# Editing a nanobody against a Thalassobacter YbjN domain-containing protein

The target is a YbjN domain-containing protein from Thalassobacter: MRRTLLLLSFFLFSATVAQAQSVDPARPFSVIKALQEMGYRAQLEVDSVGDPRIESQLEGVDYYIWFYGCTDNADCTSWKLSVGFDLNNGLTLQKANEWNSAKLMGSVYLDDESDPYLEHYIIAKGGVSGVLFEEMISRWSYAVSSFKDHINW

The starting nanobody, numbered sequentially rather than by an antibody scheme: QVQLVETGGGLVQTGGSLRLSCKASGRGIRLYAMGWFRQAPGKERDFVAKITKKGDSTTYADSVKGRFTISRDNASNMVYLLMNNLKPEDTAVYYCAAVRRFGFSYDPKLIEEYWGQGTQVTVSS

The two are predicted to dock like this:
């Protein structure tokens, strides 16, 4: 009587063997890819000092991801998310301070024409997980939507 | 990403008038402060006039105040310089410039600057 040892080749080789690539300011295309996988348009640009910049859109407005902590215009370590709003009569300092005193994400300041800029700085040296990046962009989207309501955009 | 082309220069008599035009292409000028500069032969480029992106504030060099008027039409992507009571010392190449600040910051990466190729203005005695 032949004892057939059924080799249960458990081909559940761990799905964790290939870790998802981090989203990293040192790799601008990792940021582009992550935004595009969330369904956002993302365009890589070069800023006026030669550092990477990304233009994207959410909540019906264009915004920028500025890259900071760069060495020779590469290997950057942080981002600043930024959106400006061109208002007919600008925003008051009182209205800007009301936002800043009430919100955890998104600081606002006014330019010399009293137009508001909503921004958020992110330290990301070594990259962030794809899950964290998606959460950060989702919260940014909510901050932008809430700010549009705050200024009657 | 913004290209600027000046027109309307030429030869004019002292006391005459010219209107310079600056046409922008690419992204448009709605988000840009606009200005005019001039450079006489052998001299540095000098400020002439600027206008805010909304058009609600203008600034002029002392030498042209009361004679020159800057204006903009964001819908047509045009900027103008009306030059009245022209003098021989107004003879120069006139340049259109567009400047965008991404906020109110000293960080040089937050400033974008574009220049036209210039148009010659010659004021004869």
């Amino acid at each position: 009587m032949r004892r057939t040892l059924l080799l249960l080749s458990f081909f559940l080789f761990s799905a964790t063997v290939a870790q998802a690539q981090s989203v990293d300011p040192a790799r601008p295309f990792s940021v582009i890819k992550a935004l595009q996988e969330m369904g956002y348009r993302a365009q890589l640009e070069v800023d006026s000092v030669g550092d990477p910049r990304i233009e994207s859109q959410l909540e019906g407005v264009d915004y920028y991801i500025w890259f900071y902590g760069c060495t020779d215009n590469a290997d950057c370590t942080s981002w600043k998310l930024s959106v400006g709003f061109d208002l007919n009569n600008g925003l008051t300092l009182q209205k800007a301070n009301e936002w800043n005193s009430a919100k955890l994400m998104g600081s606002v300041y006014l330019d010399d024409e009293s137009d508001p800029y909503l921004e958020h700085y992110i330290i990301a040296k070594g990259g962030v997980s794809g899950v964290l990046f998606e959460e950060m962009i989702s919260r940014w989207s909510y901050a932008v939507s809430s700010f549009k309501d705050h200024i009657n955009w | 990403q913004v290209q600027l082309v000046e027109t309307g220069g030429g030869l004019v008599q002292t006391g005459g008038s010219l209107r310079l035009s600056c046409k922008a292409s690419g992204r448009g000028i709605r988000l840009y402060a606009m200005g005019w500069f001039r450079q006489a032969p052998g001299k540095e480029r000098d400020f002439v006039a600027k206008i805010t992106k909304k058009g609600d504030s203008t600034t002029y060099a002392d030498s042209v105040k009361g004679r020159f008027t800057i204006s903009r039409d964001n819908a047509s992507n045009m900027v103008y310089l009306l030059m009245n009571n022209l003098k021989p010392e107004d003879t120069a190449v006139y340049y259109c410039a567009a400047v965008r600040r991404f906020g109110f910051s000293y960080d040089p990466k937050l400033i974008e600057e574009y220049w036209g190729q210039g148009t010659q203005v010659t004021v004869s005695s």

However plausible they seem, all structures and binding effects here are computed predictions, not measurements.

## Variant 1: Lys54His, Gly103Asn and Lys109Leu

In the binder's CDR2, Lys54 forms a salt bridge with target Asp115 and hydrogen-bonds to the Leu87 backbone. In CDR3, Gly103 grazes target Tyr117, while Lys109 pairs with target Asp47 and Asp51 and lies against Val49, Trp66 and Tyr68.

The result is a large predicted loss against the starting design, which remains the baseline. No reliable pose emerges, but removing two positive charges from acidic surroundings is a likely cause.

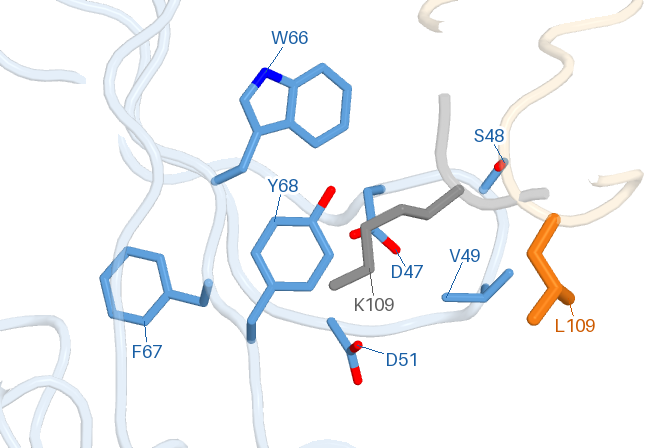
Lys109Leu overlaid on the earlier pose near target Asp47, Asp51 and Trp66, with the old side chain gray, the new one orange and target residues blue. Each close-up shows one of several predicted models, with close polar atoms joined by dashes; a bond that most other predictions lack is treated as absent in the text.

## Variant 2: Phe102Met and Phe104His

Both edits fall in CDR3, where Phe102 rests against target Tyr64 and Trp66, and Phe104 skims target residues Leu110 to Asp112.

This variant is a poorer predicted binder and cannot be placed with confidence. Flexible methionine may match the aromatic patch less well than a flat ring, although the histidine could also be responsible.

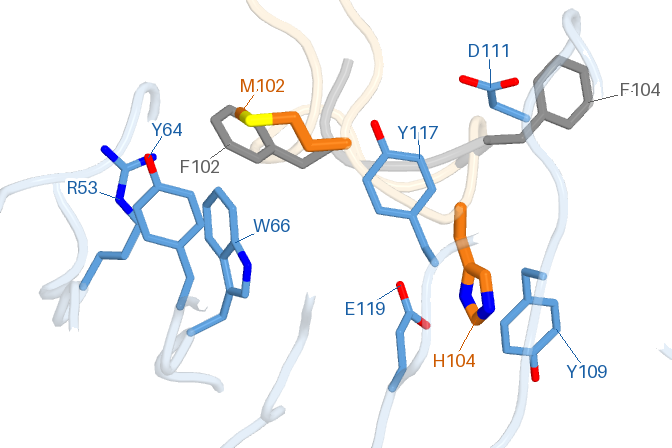
Phe102Met and Phe104His, with target Tyr64, Trp66, Tyr109 and Asp111.

## Variant 3: Lys54Leu and Gly103Ser

Binder Lys54, the partner of target Asp115 and Leu87, becomes leucine, and binder Gly103, beside target Tyr117, becomes serine.

The pair is expected to reduce affinity sharply, and the pose is uncertain. Leucine can supply neither of lysine's polar side-chain interactions, and even serine might crowd the glycine site.

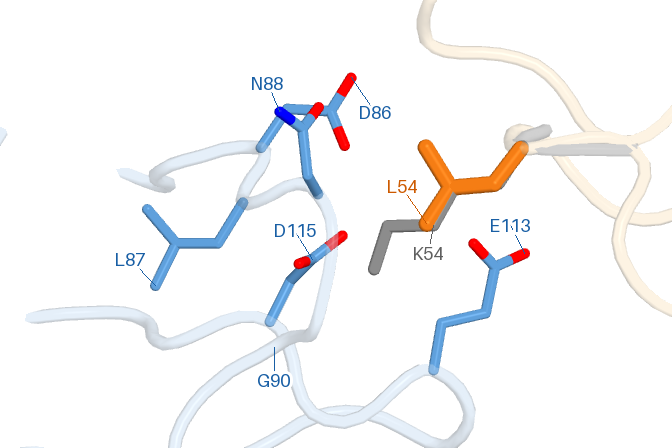
Lys54Leu overlaid on the earlier pose, near target Leu87, Glu113 and Asp115.

## Variant 4: Lys54Asp, Asp107Gly and Lys109Arg

These edits reverse the binder charge facing target Asp115, remove the CDR3 side chain that hydrogen-bonds to target Tyr68, and enlarge the cation between target Asp47 and Asp51.

The variant ranks far worse, with no dependable structure to inspect. Repulsion between the new aspartate and target Asp115 is plausible, but cannot be separated from the other changes.

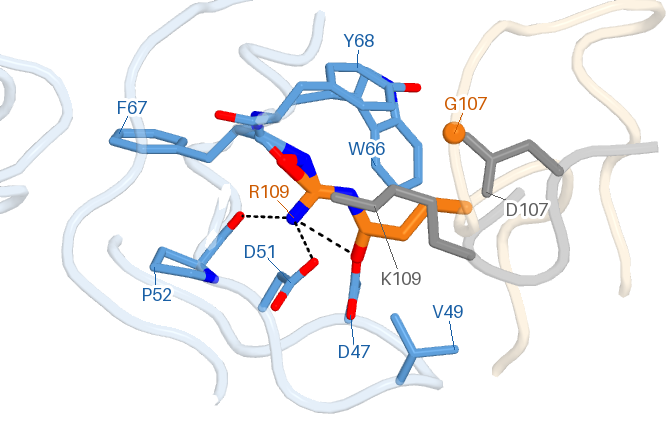
Lys109Arg and Asp107Gly, with target Asp47, Asp51 and Tyr68.

## Variant 5: Phe102Ile, Leu110Trp and Ile111Tyr

In the baseline CDR3, Phe102 and Leu110 both lean on target Trp66, and the binder's Ile111 backbone hydrogen-bonds to target Ser48.

With all three replaced, the nanobody is predicted to bind much more weakly. Its placement is unresolved, though a branched side chain and two bulky rings may fit poorly around this aromatic surface.

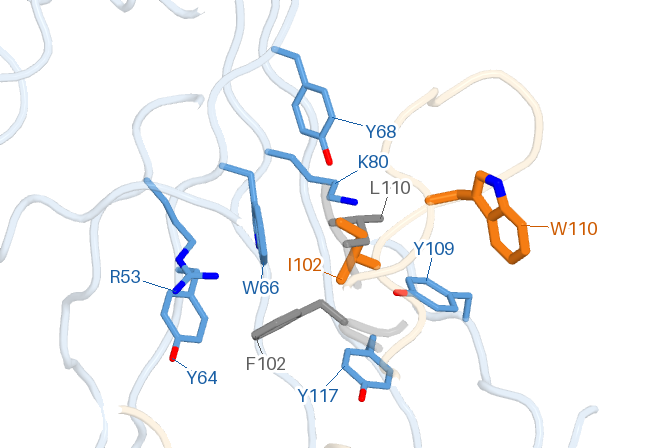
Phe102Ile and Leu110Trp, with target Tyr64, Trp66 and Tyr68.

## Variant 6: Lys53Arg and Gly103Val

Lys53 in CDR2 makes a salt bridge to target Asp115, and binder Gly103 sits just within reach of target Tyr117.

Together the edits give a predicted loss and no trustworthy pose. Arginine preserves the charge, so suspicion falls more on valine, which adds bulk and restricts the backbone.

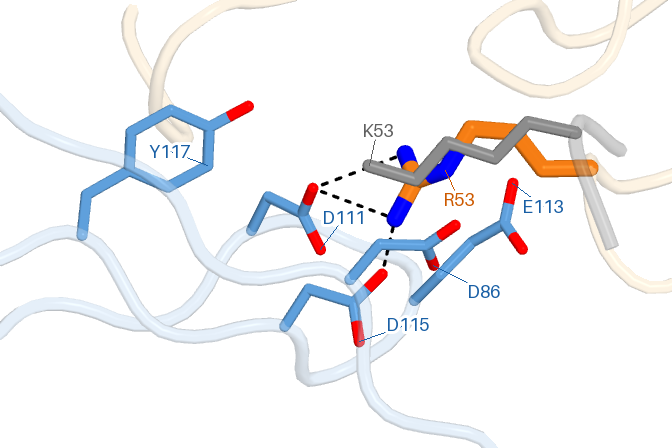
Lys53Arg, with target Asp111, Glu113 and Asp115.

## Variant 7: Lys53Arg and Leu110Tyr

The same arginine edit opposite target Asp115 now accompanies a change at CDR3 Leu110, which touches target Trp66.

This combination is a better predicted binder and becomes the baseline. Binder Arg53 reaches target Asp111, Glu113 and Asp115, while binder Tyr110 keeps the Trp66 contact and hydrogen-bonds to target Tyr68 and Lys80. Arginine's broad charged group probably suits clustered acids, and tyrosine offers both a ring and a polar tip.

Other contacts shift too. Binder Arg30 and Arg101 gain salt bridges to target Asp86 and Asp112, respectively, and the backbone bond to target Tyr117 passes from binder Arg101 to Gly103. Binder Asp107 and Pro108 lose their hydrogen bonds to the target.

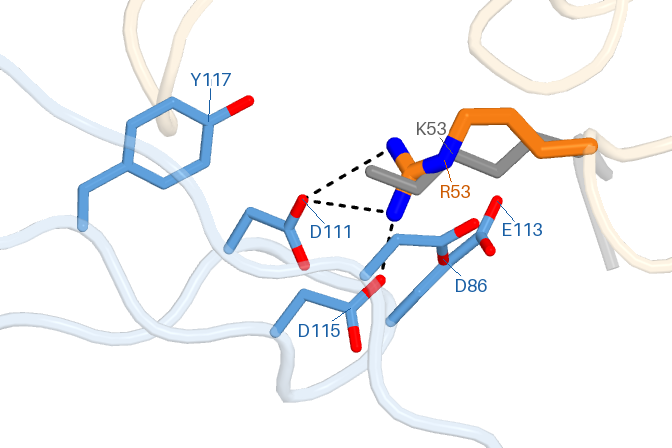
Lys53Arg among target Asp86, Asp111, Glu113 and Asp115.

## Variant 8: Arg27Phe, Thr52Tyr and Phe104Arg

Arg27 in CDR1 pairs with target Glu45 and Glu55. Binder Thr52 has no stable contact in this baseline, and binder Phe104 lies against target Tyr109, Asp111 and Asp112.

The variant ranks worse. The new Tyr52 meets target Glu113, but Phe27 has no lasting partner and Arg104 retains only target Tyr109. Lost salt bridges and packing may outweigh the added contact. Notice that an arginine placed near acids does not necessarily pair with them.

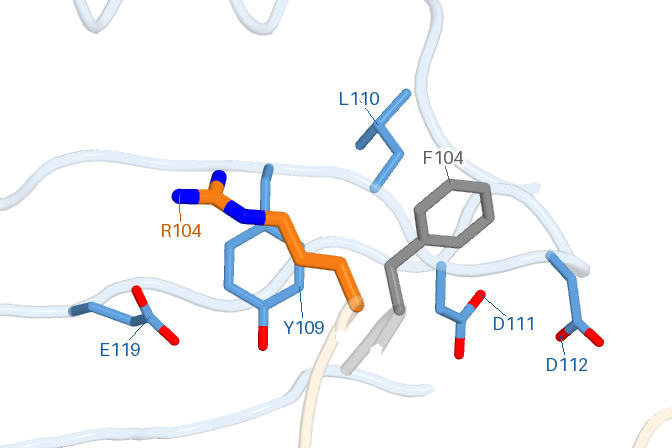
Phe104Arg, with target Tyr109, Asp111 and Asp112.

## Variant 9: Arg27Tyr, Thr52Val and Tyr110His

Binder Arg27, paired with target Glu45 and Glu55, changes alongside the unengaged Thr52. So does binder Tyr110, which contacts target Trp66, Tyr68 and Lys80.

Predicted binding is about the same, so the baseline stands. The salt bridges from position 27 disappear, and His110 keeps target Trp66 and Tyr68 but loses Lys80. Binder Val52, Arg53 and Lys54 all add contacts with target Glu113, which may compensate.

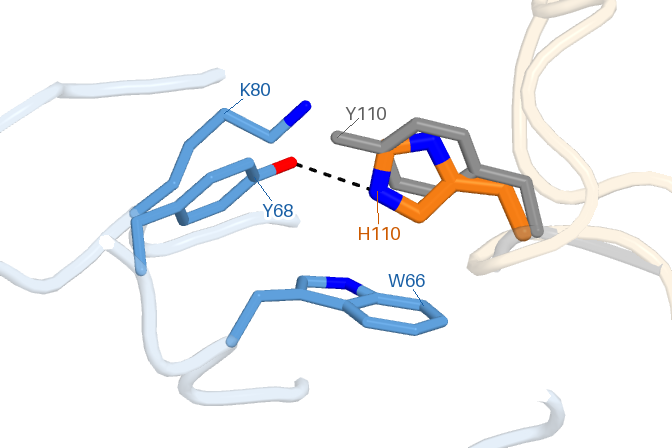
Tyr110His, with target Trp66, Tyr68 and Lys80.

## Variant 10: Arg27Tyr and Arg53Lys

Tyrosine again replaces the binder arginine facing target Glu45 and Glu55. Binder Arg53, which bridges target Asp111, Glu113 and Asp115, reverts to lysine.

A large predicted loss follows, without a reliable pose. Since Arg27Tyr was tolerated in variant 9, albeit with different companions, the reversion is the likelier cause. Lysine probably cannot span the acidic cluster as arginine does.

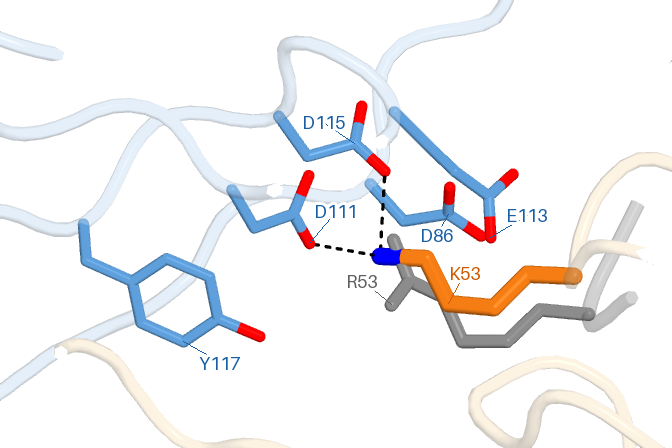
Arg53Lys, with target Asp111, Glu113 and Asp115.

## Variant 11: Asp56Ser, Ser57Thr and Phe102Tyr

Neither Asp56 nor Ser57 in CDR2 touches the target consistently, whereas CDR3 Phe102 sits against target Tyr64 and Trp66.

These edits are expected to enhance affinity, and all three are carried forward. Tyr102 keeps the aromatic contacts, Ser56 brushes target Glu113, and Thr57 stays free. Binder Thr52 and Arg53 gain contacts with that glutamate, although the links from binder Arg27 to target Glu45 and binder Arg100 to target Tyr64 disappear. Removing a negative charge may help CDR2 settle against the acidic loop, but no edit is tested alone.

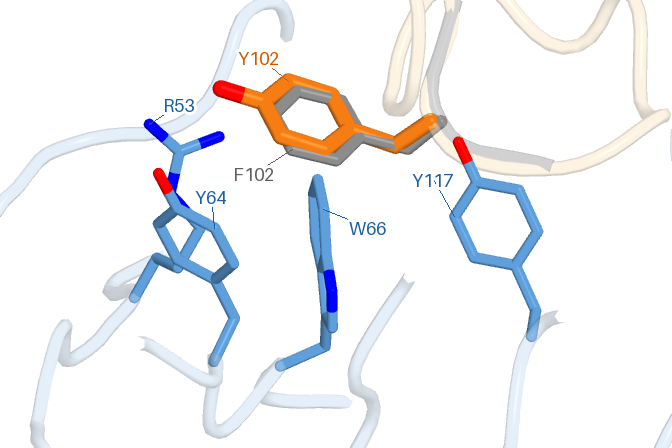
Phe102Tyr, with target Tyr64 and Trp66.

## Variant 12: Leu31Ile and Phe104Asn

Leu31 in CDR1 touches target Asp86, and CDR3 Phe104 covers target Tyr109, Asp111 and Asp112.

The variant is predicted to bind more tightly and takes over as the baseline. Ile31 makes no persistent contact, while Asn104 stays against target Tyr109 and Asp111 and hydrogen-bonds to the Asp112 backbone. A small amide may suit this polar edge better than a phenyl ring, though an indirect contribution from Ile31 remains possible.

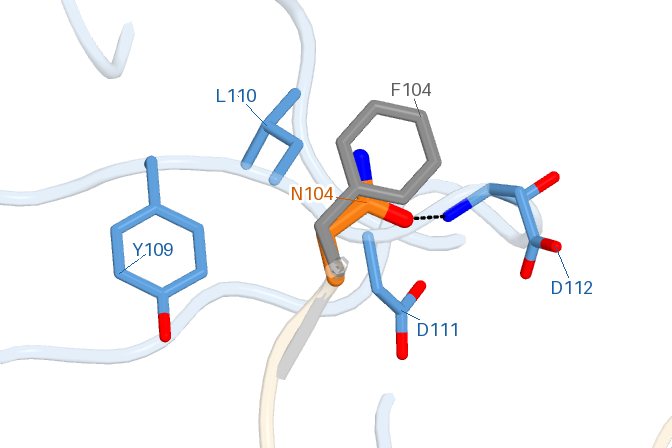
Phe104Asn, with target Tyr109, Asp111 and Asp112.

## Variant 13: Ser56Lys, Tyr110Gly and Ile111Tyr

Binder Ser56 lightly contacts target Glu113. In CDR3, Tyr110 engages target Trp66, Tyr68 and Lys80, and Ile111 bonds through its backbone to target Ser48.

This is a much poorer predicted binder. Lys56 finds hydrogen bonds to target Asn88 and Asn89, and Tyr111 preserves the backbone bond, but Gly110 hardly reaches target Trp66. Binder Gly103 and Asn104 also lose their hydrogen bonds. Removing the ring at 110 may loosen CDR3 more than new bonds can offset.

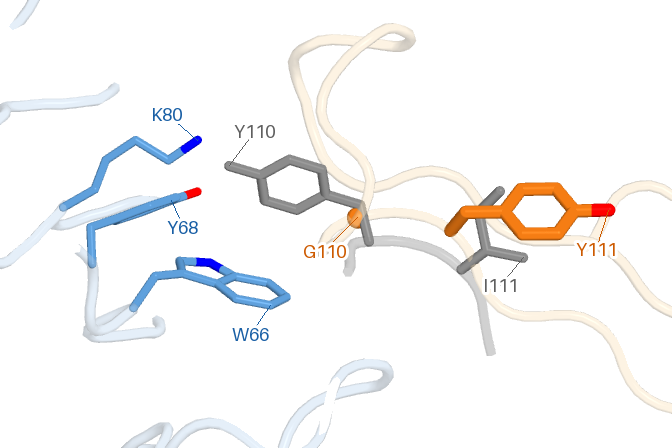
Tyr110Gly and Ile111Tyr, with target Trp66, Tyr68 and Lys80.

## Variant 14: Gly103Asn and Tyr106Val

Within CDR3, the Gly103 backbone hydrogen-bonds to target Tyr117, and Tyr106 only grazes target Asp112.

The pair ranks far worse than the baseline. Asn103 lies against target Tyr109 without making the backbone bond, and Val106 has no regular partner. Binder Asn104 loses target Tyr109, and binder Arg101 loses its salt bridge. A side chain at 103 may rearrange the loop, consistent with the predicted loss in every variant replacing this glycine, though each carries other edits.

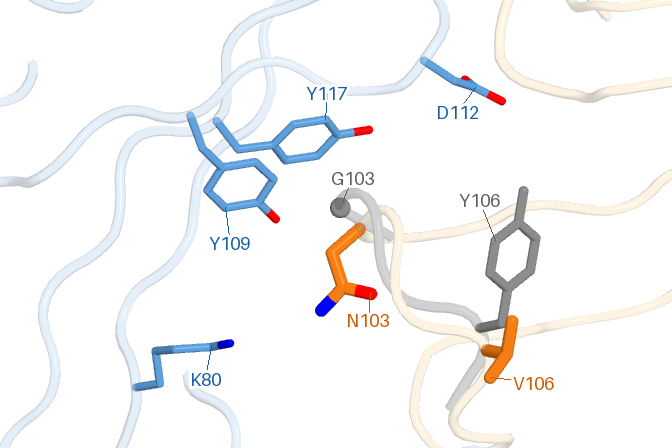
Gly103Asn and Tyr106Val, with target Tyr109, Asp112 and Tyr117.

## Variant 15: Lys109Ser and Tyr110Gln

Binder Lys109 stretches past target Val49, Trp66 and Tyr68 to bond with Asp47, Asp51 and the Phe67 backbone. Its neighbor Tyr110 contacts target Trp66, Tyr68 and Lys80.

Replacing both is expected to reduce affinity greatly. Ser109 retains only target Val49, while Gln110 keeps target Trp66 and Tyr68. Histidine kept those same two contacts in variant 9 with no net predicted change, so the missing lysine is probably the larger cost.

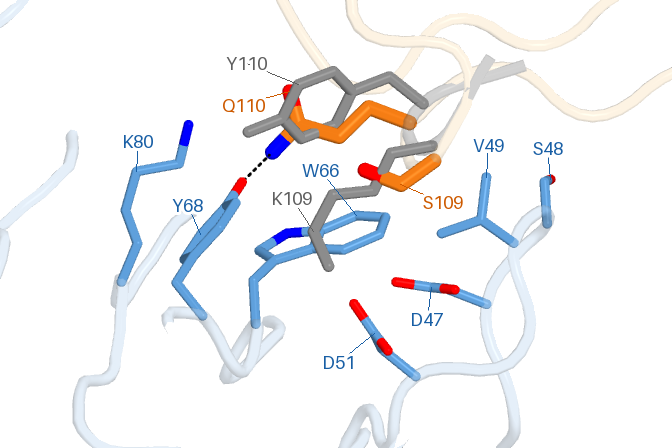
Lys109Ser and Tyr110Gln, with target Asp47, Asp51, Trp66 and Tyr68.

## Variant 16: Arg30Ile, Asn104Leu and Tyr110Val

Three binder side chains become aliphatic. Arg30 pairs with target Asp86, Asn104 bonds to the target Asp112 backbone, and Tyr110 bonds to target Tyr68 and Lys80.

The predicted loss is large. All those polar links vanish, leaving Leu104 against target Tyr109 and Val110 against target Trp66. Binder Arg53 and Lys54 pick up target Asp86, but binder Arg101 and Gly103 lose their bonds. Hydrophobic contact alone seems a poor substitute on so polar a surface.

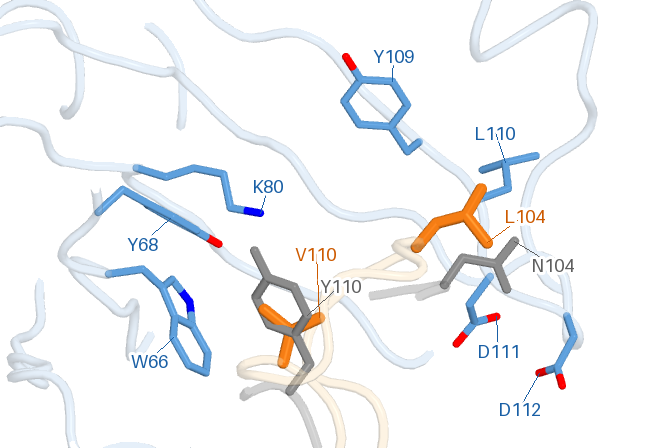
Asn104Leu and Tyr110Val, with target Trp66, Tyr68, Tyr109 and Asp112.

## Variant 17: Arg101Asn and Ile111Asp

In CDR3, Arg101 forms a salt bridge with target Asp112, and the Ile111 backbone bonds to target Ser48.

The variant is predicted to bind far more weakly, and no convincing pose shows why. Both edits make the binder more negative, which could be unfavorable against this acid-rich site.

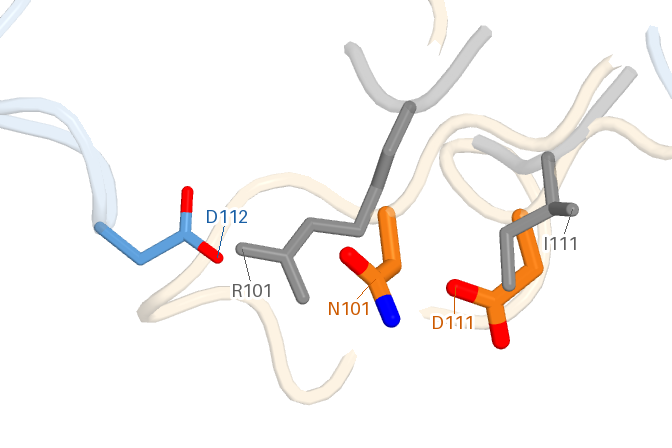
Ile111Asp and Arg101Asn, with target Asp112.

## The final design

Variant 12 is the best overall and a far better predicted binder than the start. It carries Leu31Ile, Lys53Arg, Asp56Ser, Ser57Thr, Phe102Tyr, Phe104Asn and Leu110Tyr.

Its sequence: QVQLVETGGGLVQTGGSLRLSCKASGRGIRIYAMGWFRQAPGKERDFVAKITRKGSTTTYADSVKGRFTISRDNASNMVYLLMNNLKPEDTAVYYCAAVRRYGNSYDPKYIEEYWGQGTQVTVSS

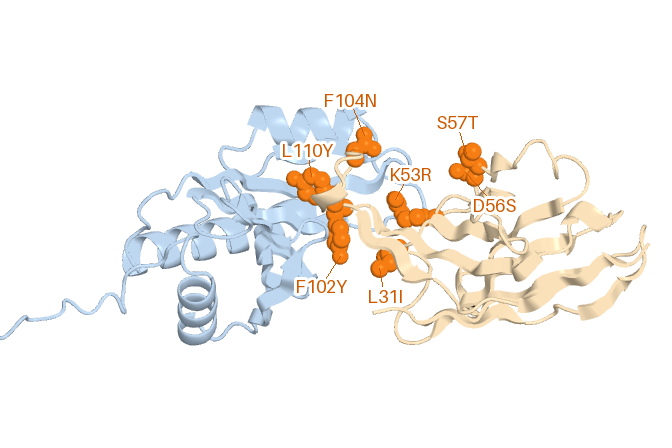
The final complex, with the target pale blue, the binder pale orange and side chains that differ from the start as orange spheres.

## What this target wants from a binder

The predictions favor positive side chains facing the target's acids. Binder Arg53 and Lys54 meet the cluster of target Asp111, Glu113 and Asp115, flanked by binder Arg30 on target Asp86 and binder Arg101 on target Asp112. Binder Lys109 combines charge with reach to engage target Asp47 and Asp51. One pair runs the other way, joining binder Glu112 to target Arg53.

Around target Trp66, the predictions favor aromatic rings at binder positions 102 and 110, with a polar tip at 110 for target Tyr68 and Lys80. They also favor glycine at binder position 103, a small amide at 104 and a small neutral residue at 56.

Because edits always came in groups, these preferences are inferences. They argue against removing the central positive charges, adding acids near the target's own, giving position 103 a side chain, or trading hydrogen-bonding groups for purely hydrophobic ones.